# Mutating a minibinder against a Roseovarius Mor family protein

The target is a Mor transcription activator family protein from Roseovarius, possibly a single domain of it.

Target sequence: MEREPSWIDEMRADLGEAPVERFLSRAGGMRLYVPGTRIADSLLVTLAGRDIARWISARYAGEYLDVPSGRAQAREGLKHALREAPDTPVNELANRFGVTARRVLQVKAELAEEEEPPLLKVMRKASSE

Starting binder: MSEEEKKKIKIIKALKKMQKYLIIWAKQYNEAVKKGEKEEAEFYKEVFELTLKEYNKRLKKLQ

Backbone model:
């Protein structure tokens, strides 16, 4: 099922996973005003840091943004991070995304399931039934 | 009004807003330079450059 592109997905592509995930952990679920002046002194900069604040202001100055929250965004962020650096320690990812190590392991298993060739998946499933 | 015309009107409004803020941020850059606030000057220079890049990207959608 296709989802429309989100400004979060675009920001991840431009700025990387780690800073975006830190921003989402701090501001997820919030409705933030994006100031049109004195951006450097704003709540946005306090929560997001300068790089993300500039990225957001360039696009949304003078507007309110609803920052996504919820487990789906954290899951997608974890999957992207694991694809980029599969060797990242589990505890580092847990801390980065504000989740348990168990949750990171669950997402790693989901990612491995998604990437398994369909025929091998069918064979493995048949042998474990 | 068609959905295509509504989309173009929204893009035009966004472009006008970006022009307004390009001027504002250029002024804030100049003020920071006058005060010797190099870190703040760099901040507004970079947001100006990012906004100009986004402006050009949106402008192409009208063409």

All structures and binding effects here are computed predictions that would need confirming by experiment.

1. What happens with M18L, in the binder's first helix? Predicted binding is essentially unchanged. Methionine only grazes target A58, as does leucine, while binder W25 picks up packing against target G36. These similarly sized hydrophobic residues appear interchangeable here, and the starting binder remains the parent sequence.

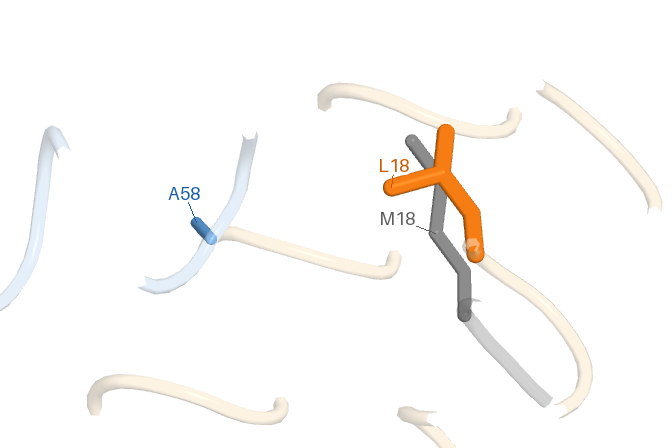
M18L beside target A58, with the old side chain gray, the new one orange and target residues blue. Only one of the repeated predictions is pictured each time, with dashes for its possible hydrogen bonds; only those that persist from model to model count as bonds in the text.

2. How does Q28K fare? Predicted binding is much weaker. Q28, in the first helix, lightly touches target R38, and the lysine variant cannot be placed reliably on the target. Bringing a positive charge close to that arginine is a plausible cause.

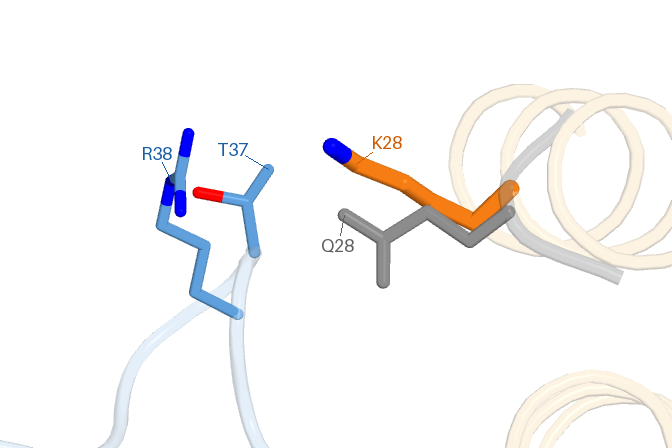
Q28K with target T37 and R38.

3. What does K17Y do? It makes predicted binding far weaker. K17, also in the first helix, hydrogen bonds to the backbone of target A61 and forms a salt bridge with target E63. The variant's binding position is uncertain, but tyrosine cannot supply the positive charge, which probably matters here.

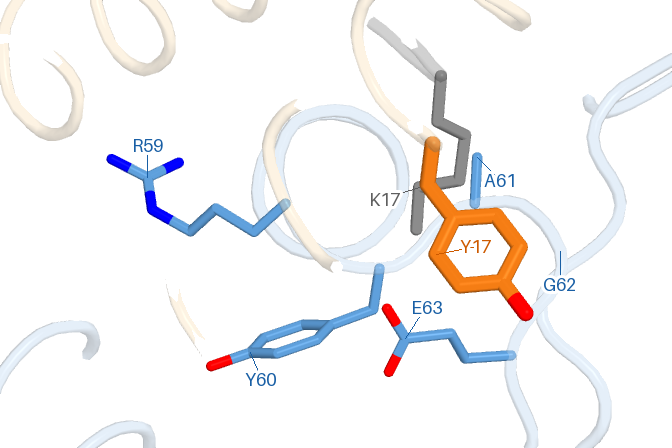
K17Y with the target stretch from R59 to E63.

4. What comes of combining Y21N/E39D/K57I? The variant has weaker predicted binding, and no dependable bound structure emerges. In the parent sequence, Y21 packs against target G36 and A61, while in the second helix E39 brushes target R50 and K57 pairs with target E10. Losing either the ring or that salt bridge could hurt, but the effects cannot be separated.

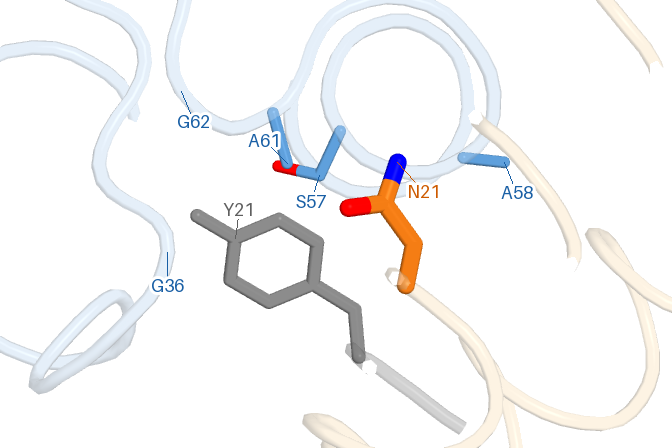
Y21N with target G36, S57, A58, A61 and G62.

5. Where does F43K/V47I/E54R lead? To much weaker predicted binding, with the binder's placement unresolved. On the second helix, F43 lies against target I39, A40, V45, R50 and R54, V47 packs on target R54, and E54 forms a salt bridge with target R59. The variant trades a well-packed ring and an acid for positive charges facing arginines. Repulsion is a reasonable guess, though no single mutation can be blamed.

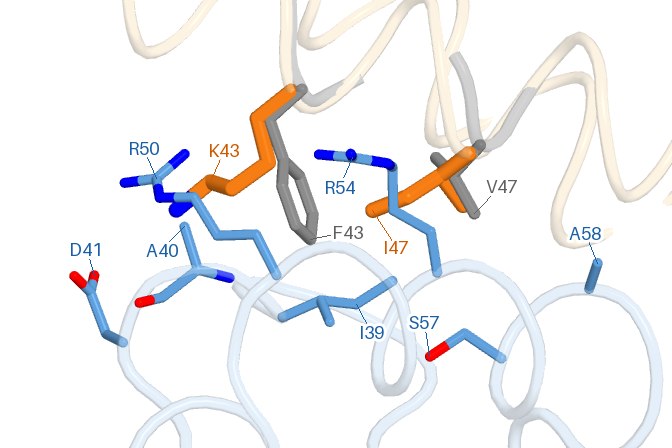
F43K and V47I, laid onto the parent sequence's pose, with target I39, A40, R50, R54 and their neighbors.

6. What about Y21W alone? Predicted binding is weaker, and the model settles on no clear arrangement. Tyrosine rests against target G36 and A61, small loop residues that let a ring approach the backbone. Tryptophan is also aromatic, so its larger size or different shape may be the difficulty.

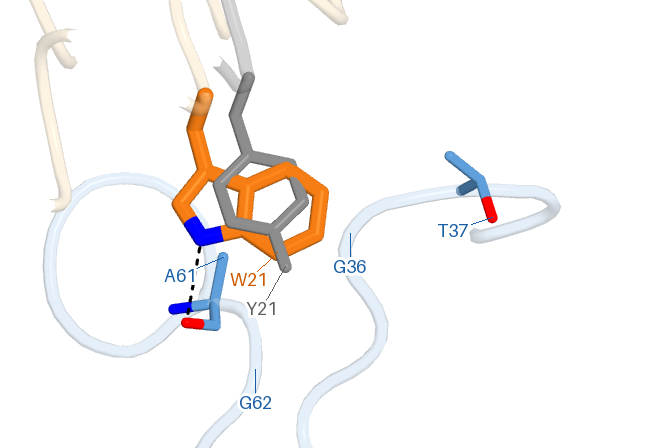
Y21W with target G36, T37, A61 and G62.

7. How does K17H/E46D/E54Q compare? It comes out weaker in predicted binding, without a trustworthy docked structure. The original binder residues form salt bridges with target E63, R54 and R59, respectively. Histidine is mostly neutral, aspartate has less reach than glutamate, and glutamine is uncharged, so any of these pairings could suffer.

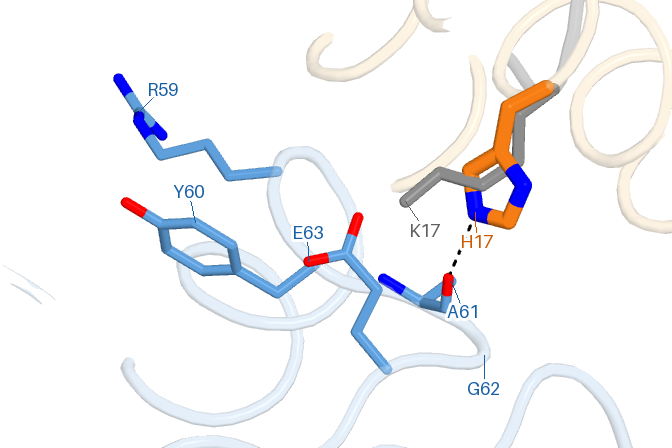
K17H with the target stretch from R59 to E63.

8. What is the effect of M18S/E39G/E54M? Predicted binding weakens. Binder S18 has no lasting target contact, while G39 gains a hydrogen bond from its backbone to target R50. M54 still packs on target R59 but cannot form the salt bridge. Binder T51 also loses its packing on target A58, and binder K57 its pairing with target E10. The losses seem to outweigh the gain, though no mutation is isolated.

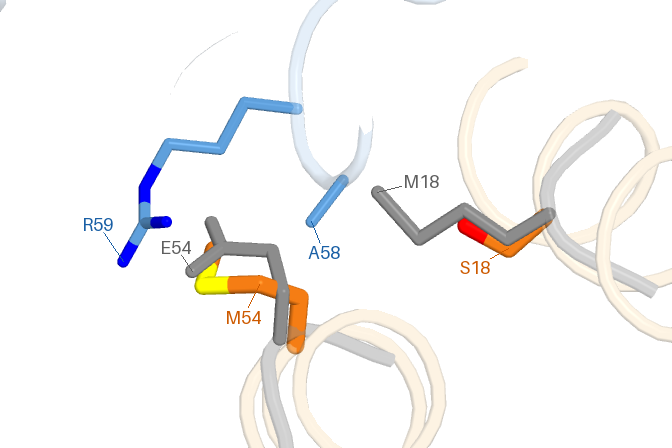
E54M and M18S with target A58 and R59.

9. And E39Y/E40K/T51I, all in the second helix? Predicted binding is far weaker, and how the variant would sit is unclear. Binder E39 and E40 only skim target R50 and A40, respectively, while T51 packs on target A58. Removing two acids and adding a lysine near an arginine-rich surface may be unfavorable, but so may the bulkier isoleucine.

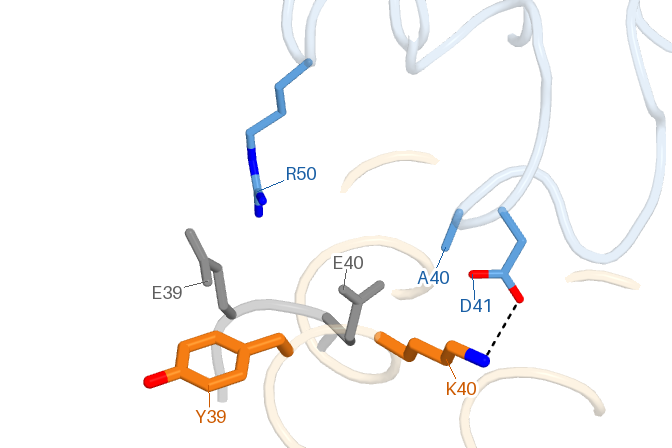
E40K and E39Y with target A40, D41 and R50.

10. What follows from K6I/A14S/K17R? Predicted binding is stronger, and this variant becomes the parent sequence. Binder positions 6 and 14 make no consistent target contact before or after. R17 keeps lysine's links to target A61 and E63, adds a hydrogen bond to the backbone of target R59, and packs on E63. Binder Y21 gains packing on target G62, while binder K57 loses its salt bridge. Arginine's broad, charged tip can donate several hydrogen bonds, which would suit this site, but its contribution is not tested separately.

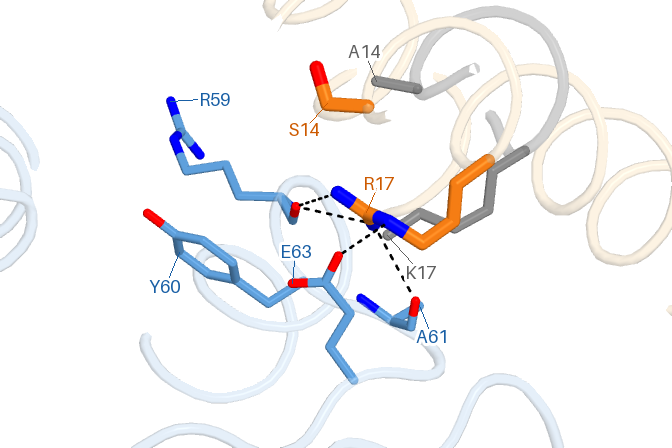
K17R and A14S with target R59, Y60, A61 and E63.

11. What does E54Q do on its own? The result is weaker predicted binding. Glutamine preserves the packing on target R59 but gives up the salt bridge. Binder K57 regains its pairing with target E10, and binder W25 loses packing on target A58. Since glutamine and glutamate are nearly the same shape, the negative charge is probably what counts.

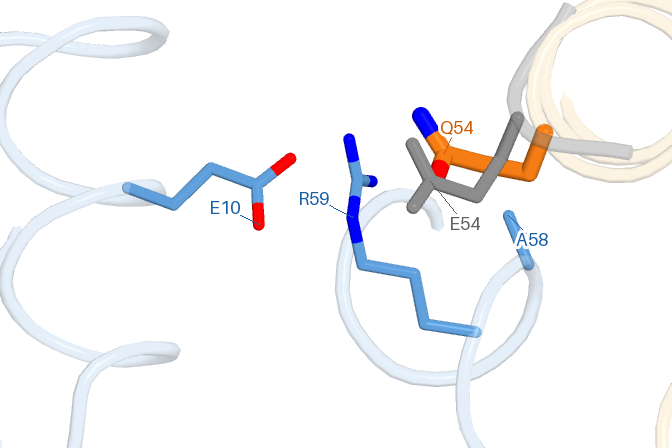
E54Q with target E10, A58 and R59.

12. How does W25F, in the first helix, turn out? Predicted binding is much stronger, and the mutation is carried forward. Tryptophan hydrogen bonds to the backbone of target G36 and packs on target I39, S57, A58 and A61. Phenylalanine packs steadily only on G36, while binder T51 gains a hydrogen bond to the backbone of target A58. The ring's own contacts do not explain the gain. Perhaps a smaller ring lets the two helices seat better.

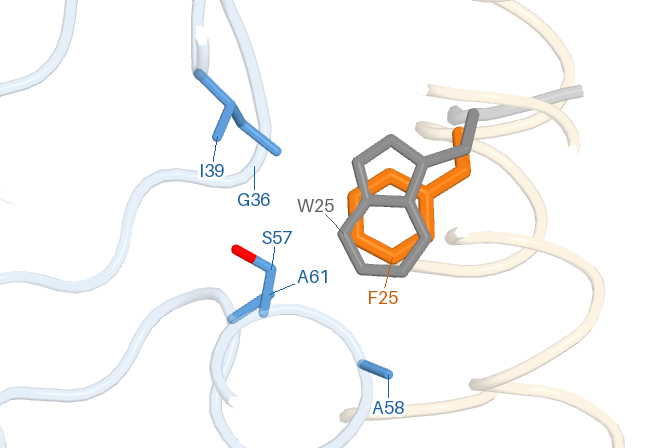
W25F with target G36, I39, S57, A58 and A61.

13. What changes with E40D? Predicted binding becomes weaker. Glutamate only brushes target A40, whereas aspartate forms a salt bridge with target R50 but sits near the like charge of target D41. Binder F25, Q28 and Y44 gain contacts along the target's R38 to A40 stretch, yet T51 loses its hydrogen bond. That loss and the repulsion may outweigh the additions, and E40 stays.

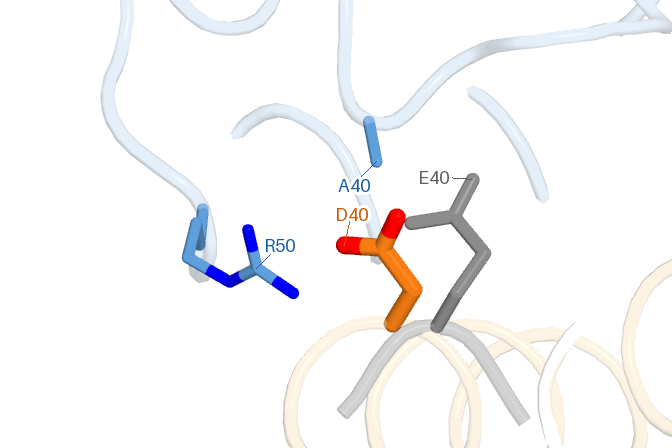
E40D with target A40 and R50.

14. Does L22A make a difference? Predicted binding is stronger, so the mutation joins the parent sequence. Neither leucine nor alanine holds a contact with the target from this first-helix position, but binder F25 gains packing on target S57. The effect is presumably indirect, with the small, helix-favoring alanine letting nearby side chains adjust.

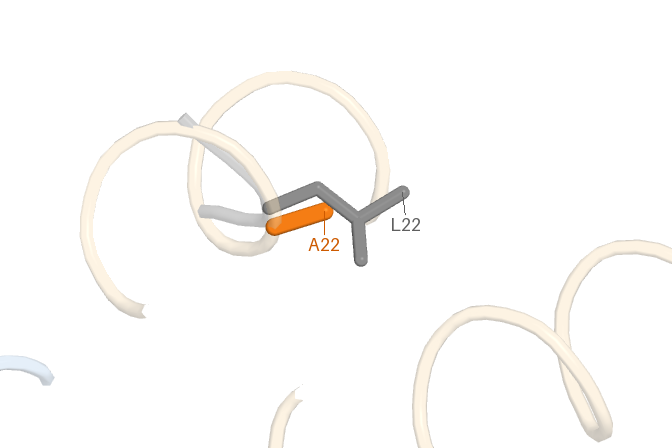
L22A, with no target residue close enough to be drawn.

15. What does F43H/E46D/T51I bring? Far weaker predicted binding, with no well-defined complex. Binder F43 packs on target I39, R50 and R54, E46 pairs with target R54, and T51 hydrogen bonds to target A58. Histidine is more polar than phenylalanine, aspartate is shorter than glutamate, and isoleucine lacks threonine's hydroxyl. Each could contribute.

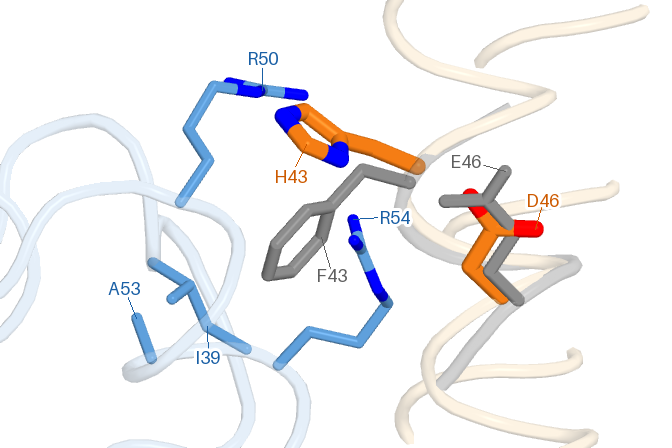
F43H and E46D, laid onto the parent sequence's pose, with target I39, R50, A53 and R54.

16. How does M18F perform? Predicted binding is much weaker. Methionine makes glancing contact with target A58 and R59, whereas phenylalanine packs on R59. Binder E39 and L50 gain packing too, but binder R17 loses its contact with target Y60, and binder K57 comes near the like charge of R59. Since leucine was tolerated earlier, the larger, rigid ring may be disturbing its neighbors.

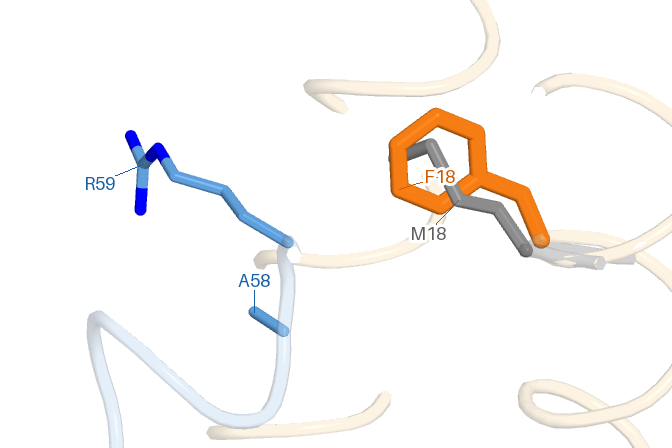
M18F with target A58 and R59.

The best design is variant 14, which carries K6I/A14S/K17R/L22A/W25F. Its predicted binding is much stronger than that of the starting binder, and its interface is modelled with confidence.

Final binder: MSEEEIKKIKIIKSLKRMQKYAIIFAKQYNEAVKKGEKEEAEFYKEVFELTLKEYNKRLKKLQ

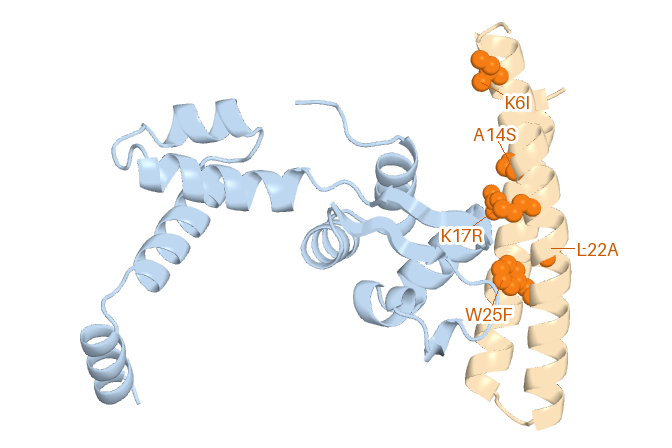
The final complex, with the target pale blue, the binder pale orange and side chains that differ from the start as orange spheres.

What, then, does this target want from a binder? On the first helix, the predictions favor a positive residue at 17, with arginine reaching target E63 and the backbone of target R59 and A61. They favor tyrosine at 21 and phenylalanine at 25, lying against target G36 and A61, with a small alanine at 22 and methionine or leucine at 18.

On the second helix, they favor glutamates at 46 and 54 to pair with target R54 and R59, although only the charge at 54 is tested alone. In the final model, binder F43, V47 and L50 pack along target R54, while binder Y44 and T51 hydrogen bond to the target backbone. These are worth keeping, though none is mutated individually.

The predictions argue against tryptophan at binder positions 21 or 25, aromatic rings at 17 or 18, aspartate at 40, and new positive charges facing the target's arginines, as at 28. Throughout, they favor side chains of the right size and charge over those that merely add contacts.